A nanobody against a RelE family toxin

The target is a RelE family toxin from a type II toxin-antitoxin system of Alphaproteobacteria: MSGELYGYAYSEAALKFLETAVPAKIRVQIKQRVEALTSNATPPGCKKLHAVTDGEHPVYRVRQGDYRILYSVRGNPHQIVILDIGHRKDIYR

The starting binder is a nanobody (VHH): DVQLVESGGGLVQPGGSLRLSCAASESLSSLGSMAWYRQGPGEQRELVAVITSGGRRLYADSVKGRFTISRDNAKNMVYLLMSNLRPEDTAVYYCNRLDGGPWGQGTQVTVSS

Computed backbone of the complex, before any changes:
């Protein structure tokens, strides 16, 4: 807790998905990716969703393997909120 | 793999309403957040609305208060209820995940008097 620039929290839905739908090896990687956001909220490979916000807060997406992590960045207090996590399934036509 | 199909577009008068549908061939829950995008004539495709797997809704400023995104997990459907439509809402509307990817044909919405 001490020394970090941002705190973080998972939404209930994101945490449930992470605990129930993600293999254990990948779960560790996603948690590490999320923890890295606390020291750099806009890391290389993130994408800002310019068109939408979470209330007044900017929304971003990062990837970890076949999973996508949607989060908002808040700045009083400094907090990362993990809004959702989902799997990258191929879409066919 | 998942197939997504958009429908429900049409020609409406300004101030009118339409409900767009997006049918998924499999469960939406593993896909996480779903979104509607649109592309107007000569414009780049833009994100309009997002719904998370937990039901949180995010909107572009241009549509806040007029559009409502929803999902029905039992039917594997995502909807976009569009109210108080304006000529600038004219576009092809697409359903997809947040990361983009393969785009379907979309569904045309035309708002004209």
């Amino acid at each position: 807790m001490s020394g970090e620039l941002y705190g973080y929290a998972y939404s209930e839905a994101a945490l449930k998905f992470l605990e129930t739908a993600v293999p254990a090896k990948i779960r560790v990687q996603i948690k590490q990716r999320v923890e890295a956001l606390t020291s750099n909220a806009t890391p290389p490979g993130c994408k800002k969703l310019h068109a939408v916000t979470d209330g007044e807060h900017p929304v971003y997406r990062v990837r970890q393997g076949d999973y996508r992590i949607l989060y908002s960045v808040r700045g009083n207090p400094h907090q990362i909120v993990i809004l959702d996590i989902g799997h990258r399934k191929d879409i066919y036509r | 793999d998942v197939q997504l199909v958009e429908s429900g577009g049409g020609l409406v008068q300004p101030g009118g309403s339409l409900r767009l549908s997006c049918a998924a061939s499999e469960s939406l829950s593993s896909l996480g957040s779903m979104a509607w995008y649109r592309q107007g004539p000569g414009e780049q495709r833009e994100l309009v609305a997002v719904i998370t797997s937990g039901g949180r809704r995010l909107y572009a400023d241009s549509v806040k208060g007029r559009f409502t995104i929803s999902r029905d997990n039992a039917k594997n459907m995502v909807y976009l209820l569009m109210s108080n439509l304006r000529p600038e809402d004219t576009a092809v509307y697409y359903c997809n995940r947040l990361d983009g990817g393969p785009w379907g044909q979309g569904t045309q919405v035309t708002v004209s008097s």

Residues are numbered sequentially along each chain, with no antibody numbering scheme. All structures and outcomes described here are model predictions rather than experimental results.

The site spans a sheet of the toxin and its adjoining loops. It includes a basic cluster (K47, R61, R63, R68), hydrophobic side chains (L49, V52, V59, L70, L83), the acids D54 and D84, and the tail from H87 to R93. The nanobody's CDR3 faces the basic cluster, CDR1 and CDR2 meet around the toxin's D84, and the N-terminal framework runs along the tail. Each mutant is compared with the baseline, the best design so far, and every edit is to the nanobody.

The first mutant carries R56T in CDR2, and computed binding goes down. The arginine forms a salt bridge with the toxin's D54 and lies against L83, despite the like charge of the toxin's R74 nearby. Short, neutral threonine gives up the bridge and only grazes L83, while the binder's Q3 loses contact with the toxin's Y92. The arginine's reach and charge appear to be worth the repulsion.

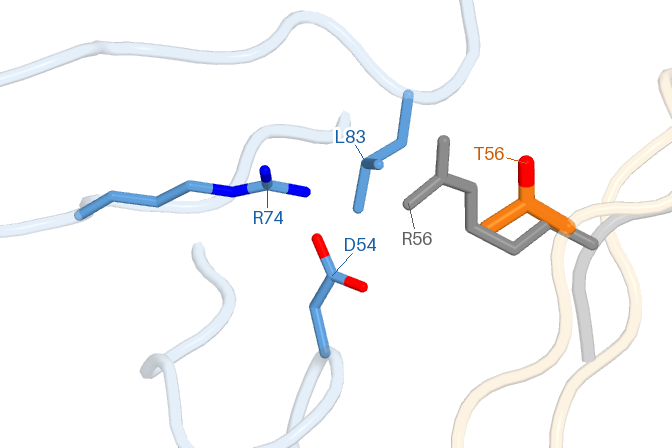
R56T near the toxin's D54, R74 and L83, with the old side chain gray, the new one orange and target residues blue. Each close-up shows one of several predicted models, with close polar atoms joined by dashes; the discussion ignores those that don't recur across predictions.

With T52W, also in CDR2, computed binding drops sharply. The threonine rests against the toxin's D84. The mutant has no reliable predicted pose, so its contacts cannot be read, but a large indole ring may simply not fit here.

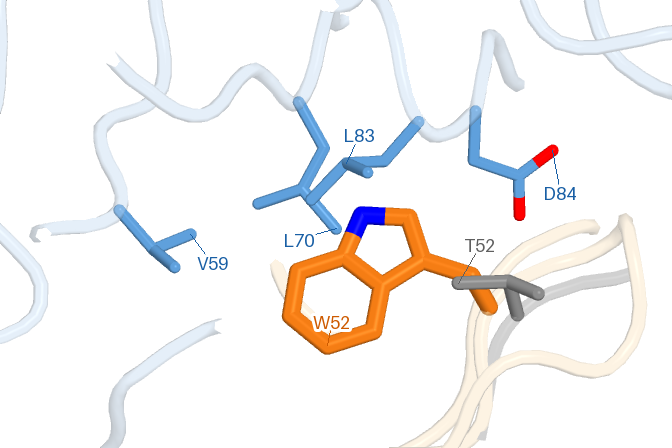
T52W laid onto the baseline pose, with the toxin's V59, L70, L83 and D84.

S33P in CDR1 sends computed binding up. The serine hydrogen-bonds to the toxin's D84 through both backbone and side chain. Proline gives up those bonds and packs against D84 and L70, while the binder's D99 loses its packing on the toxin's R61. Covering the hydrophobic L70, perhaps with a stiffer loop, seems to repay the lost polar contacts. S33P joins the baseline.

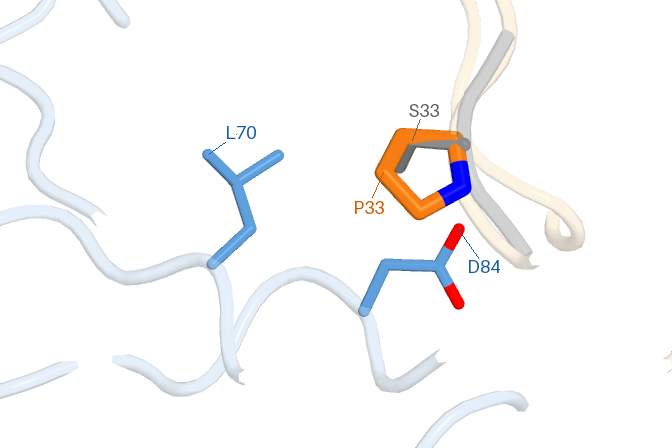
S33P beside the toxin's L70 and D84.

The CDR3 edits R97V and D99E come together, and computed binding goes up. R97 packs on the toxin's R88 and I91 and hydrogen-bonds to the K89 backbone, but its charge sits close to R68 and R88. Valine packs on R68 and I91 without that repulsion. D99 forms salt bridges with the toxin's K47, R61, R63 and R68, of which glutamate keeps K47 and R61. The binder's V2 also reaches the toxin's I91, and its L31 backbone bonds to R68. Relief of charge repulsion is a plausible cause, though neither edit is isolated. Both are carried forward.

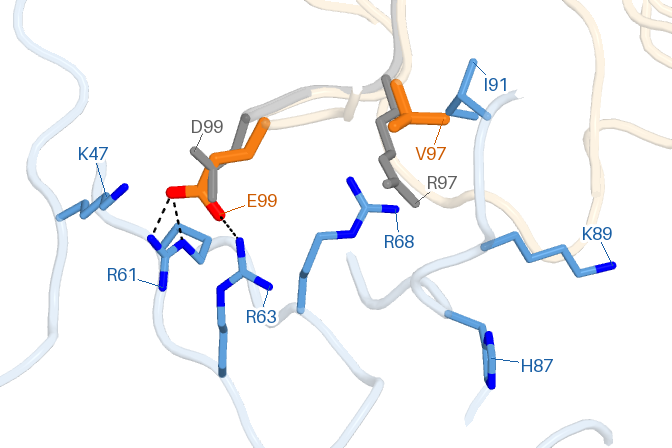
R97V and D99E among the toxin's K47, R61, R63, R68, K89 and I91.

Combining S29W and S30L in CDR1 with T52Y brings computed binding far down. In the baseline, S29 brushes the toxin's F17, S30 hydrogen-bonds to H87 and K89, and T52 sits against D84. The mutant cannot be placed with confidence. Another aromatic ring at 52 is suspect, but all three edits add bulk and any could contribute.

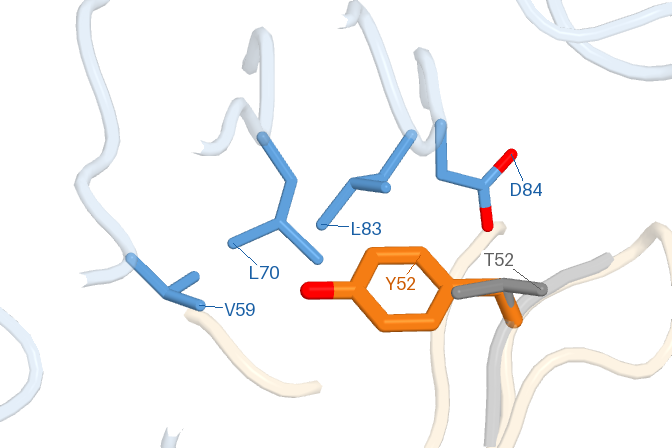
T52Y laid onto the baseline pose, with the toxin's V59, L70, L83 and D84.

S30P with L31I, both in CDR1, leaves computed binding about level. Proline loses the serine's hydrogen bond to the toxin's K89 but retains the backbone bond with H87. Isoleucine, like leucine, packs on K89 and bonds to R68 through its backbone. The main-chain contacts survive, which may explain the tolerance. The baseline stays.

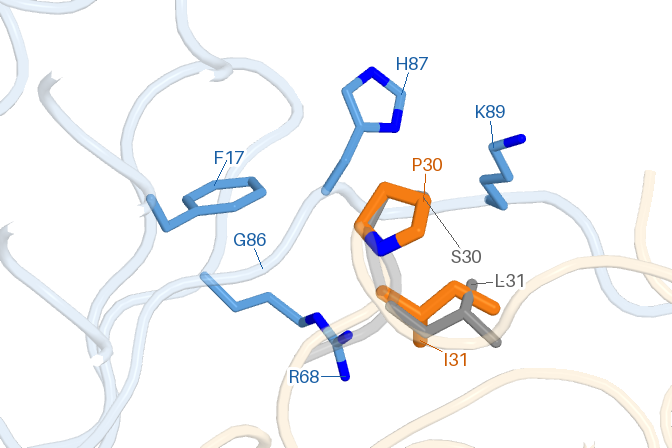
S30P and L31I near the toxin's F17, R68, H87 and K89.

For S30A alone, computed binding is essentially unchanged. Again the side-chain bond to the toxin's K89 disappears and the backbone bond with H87 remains. The serine hydroxyl therefore seems to add little.

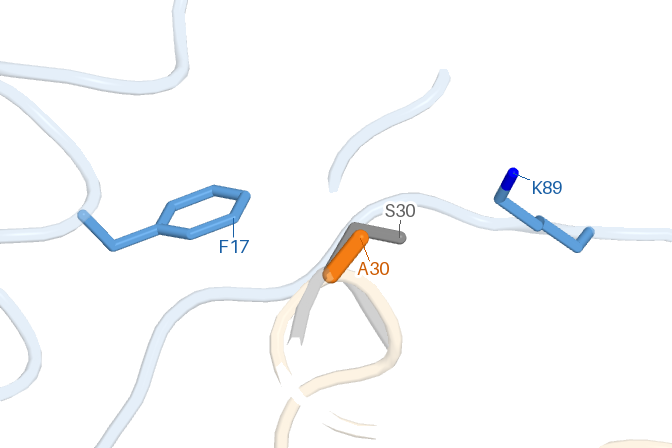
S30A with the toxin's F17 and K89.

L31I by itself also holds computed binding steady. Isoleucine still packs on the toxin's K89, though this time the backbone bond to R68 is absent. Either aliphatic side chain appears to suit the lysine's hydrocarbon stem.

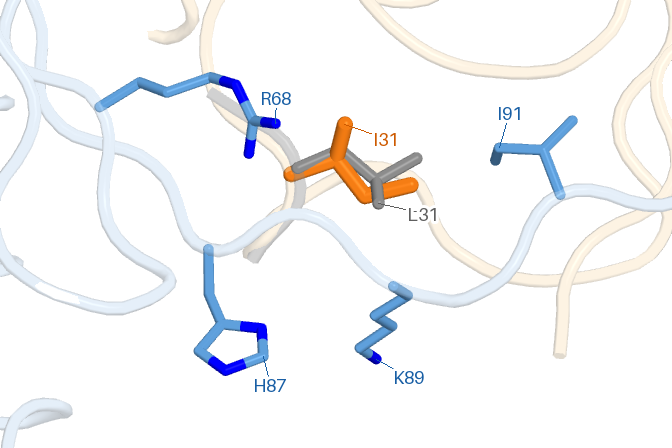
L31I beside the toxin's R68, H87, K89 and I91.

When L31I is paired with G100P in CDR3, computed binding scarcely moves. I31 keeps the bond to the toxin's R68 but leaves K89. G100 has no lasting target contact, and proline only skims K47 and R61. Elsewhere, the binder's P33 gains the toxin's R68, its A60 gains A51, and its L47 moves from A51 to L49, while its S30 and L98 lose hydrogen bonds. These small exchanges seem to cancel, and neither edit is kept.

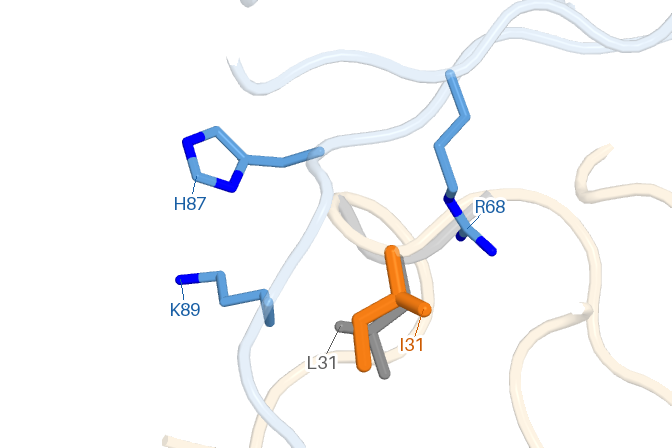
L31I from this mutant, with the toxin's R68, H87 and K89.

E26H in CDR1 makes no appreciable difference to computed binding. The glutamate, salt-bridged to the toxin's K89 in the starting design, hardly reaches it in this baseline. Histidine makes no persistent contact, and the binder's S30 loses its bond to K89. There is apparently little to lose here, and the baseline stands.

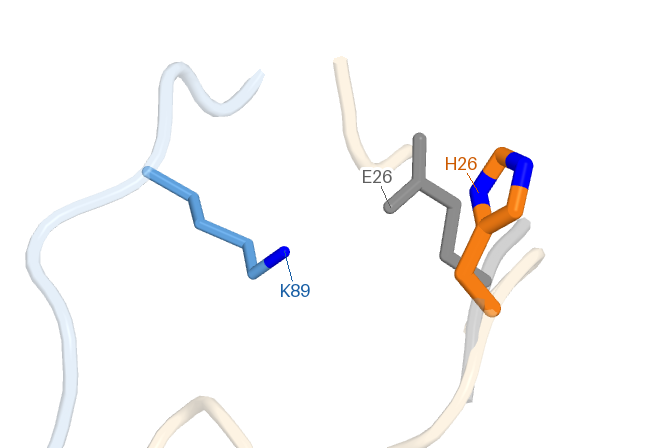
E26H with the toxin's K89.

G32L, in the same loop, takes computed binding steeply down. The glycine lies just within reach of the toxin's D84, I85 and G86. With leucine the whole pose shifts, and the new side chain lands on D90 and I91. The binder's V2 loses its backbone bonds with the toxin's D90 and Y92, while its Y59 and K64 find new bonds around the toxin's T53 and G55. The original arrangement probably has no room for so large a side chain.

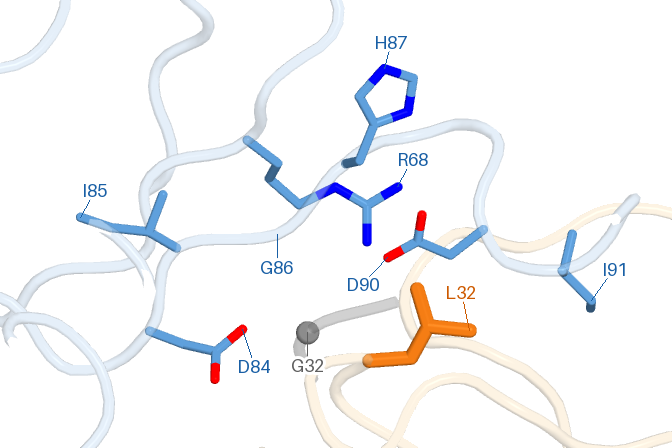
G32L with the toxin's R68, D84, I85, G86, D90 and I91.

Under T52N, computed binding falls a long way. The threonine's packing on the toxin's D84 gives way to a model with no trustworthy pose. Asparagine is only a little larger, so bulk alone is an incomplete explanation. The position may depend on threonine's compact, branched shape.

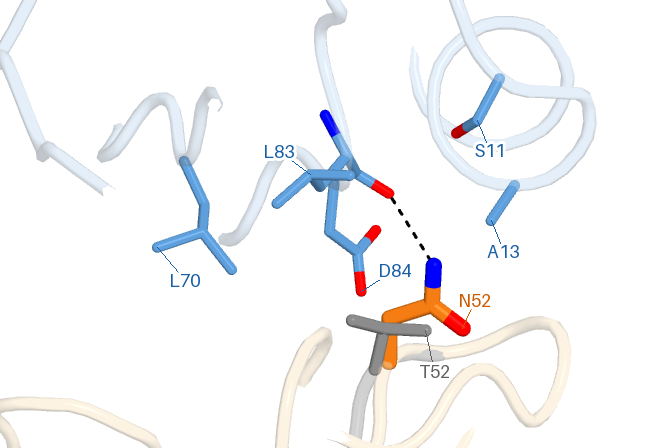
T52N with the toxin's L70, L83 and D84.

The next mutant combines L58I in CDR2 with L98Q in CDR3, and computed binding goes down heavily. L58 covers the toxin's V52, D54 and V59, whereas isoleucine reaches only V52. Glutamine still lies on the toxin's L49 and L70, but brings a polar amide to that nonpolar patch and lacks L98's backbone bond to R68. The binder's L47 also moves from the toxin's A51 to L49. Both edits plausibly weaken hydrophobic packing, and their shares cannot be separated.

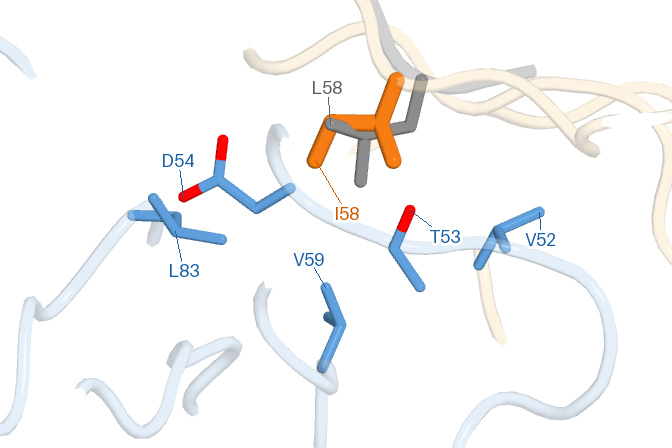
L58I with the toxin's V52, T53, D54, V59 and L83.

R56T returns alongside V97R, and computed binding goes down by a wide margin. T56 again forfeits the bridge to the toxin's D54, along with the packing on L83. R97 regains its contacts with the toxin's R88 and the K89 backbone, but puts positive charge back beside R68, and the binder's V2 comes off I91. R56T alone cost less in the starting design, which suggests, without proving, that valine is preferable at 97.

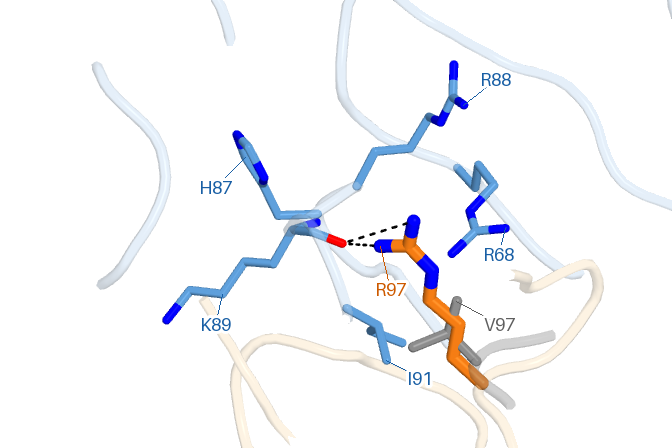
V97R among the toxin's R68, H87, R88, K89 and I91.

L31Y together with T52R produces a large fall in computed binding. The baseline has L31 against the toxin's K89 and R68 and T52 against D84, but the mutant yields no dependable pose. Arginine might seem a natural partner for D84, yet the result matches every other replacement of T52. The tyrosine's part is unknown.

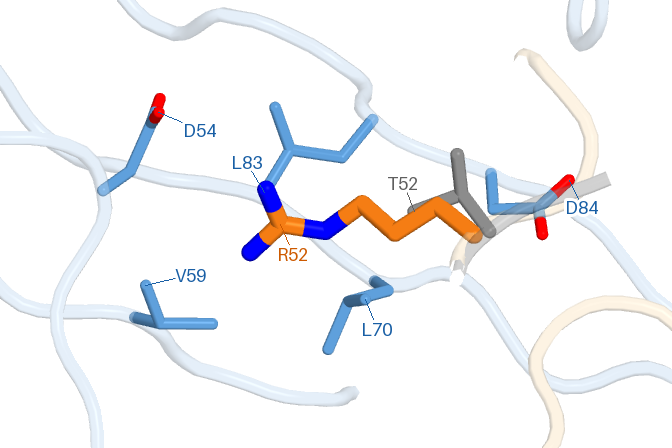
T52R laid onto the baseline pose, with the toxin's D54, V59, L70, L83 and D84.

With E26H, the CDR2 edit R57Q and the reversion E99D, computed binding goes up. Neither H26 nor position 57, old or new, holds a stable target contact. At 99, the shorter aspartate bridges the toxin's R61 and R63 in place of K47 and R61. The binder's L4 gains a backbone bond with the toxin's Y92, while its S30 loses the bond to K89. Since E26H alone changed little, a better seated acid is a reasonable explanation, though an indirect effect of R57Q remains possible. All three edits enter the baseline.

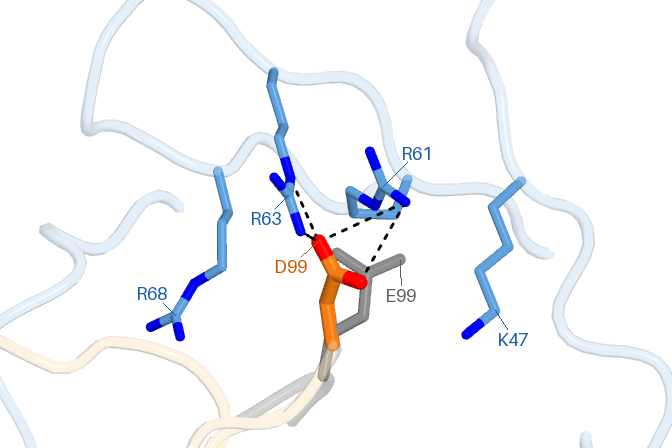
E99D facing the toxin's K47, R61, R63 and R68.

P102K in CDR3 lowers computed binding. Proline packs on the toxin's I91, and its backbone hydrogen-bonds to R93. Lysine keeps the packing but loses that bond. The binder's N-terminus loosens too, with V2 losing its backbone bond to the toxin's D90, and L4 its bonds to Y92 and R93. The rigid proline may help hold the toxin's tail against the framework.

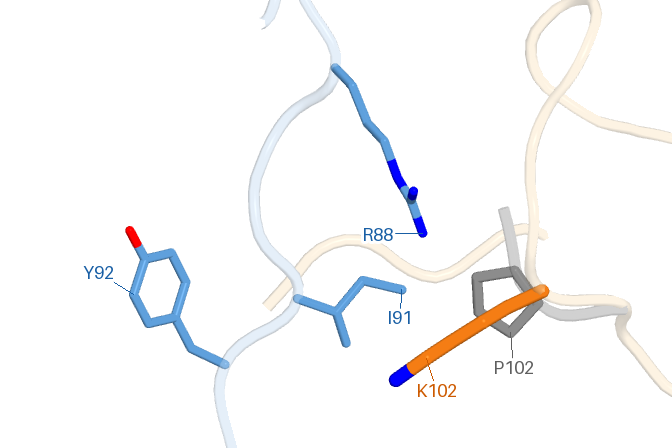
P102K near the toxin's R88, I91 and Y92.

The best design overall carries E26H, S33P, R57Q and R97V, with aspartate restored at 99. Its computed binding is far above that of the starting design, and its interface is predicted with confidence.

Its sequence is: DVQLVESGGGLVQPGGSLRLSCAASHSLSSLGPMAWYRQGPGEQRELVAVITSGGRQLYADSVKGRFTISRDNAKNMVYLLMSNLRPEDTAVYYCNVLDGGPWGQGTQVTVSS

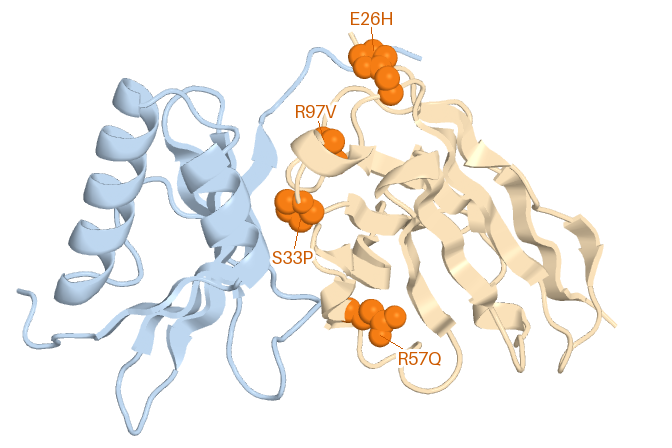
The final complex, with the target pale blue, the binder pale orange and side chains that differ from the start as orange spheres.

The predictions favor a binder that meets the toxin's basic cluster with an acid at 99, probably aspartate, and with a small hydrophobic residue at 97 against R68 and I91. They favor proline at 33 over the toxin's L70 and arginine at 56 reaching D54. Leucines at 58 and 98 cover the hydrophobic patches, although they were only tested together. The toxin's tail is held by the binder's V2, L4 and P102, through backbone hydrogen bonds and packing on I91.

Near the toxin's D84 the fit appears tight, and the predictions favor keeping the binder's G32 and T52. Positions 26, 30 and 31 tolerate modest changes. The things to avoid are bulk at 32, replacement of T52, a short neutral residue at 56 and lysine at 102, and probably also positive charge at 97 or a polar side chain at 98.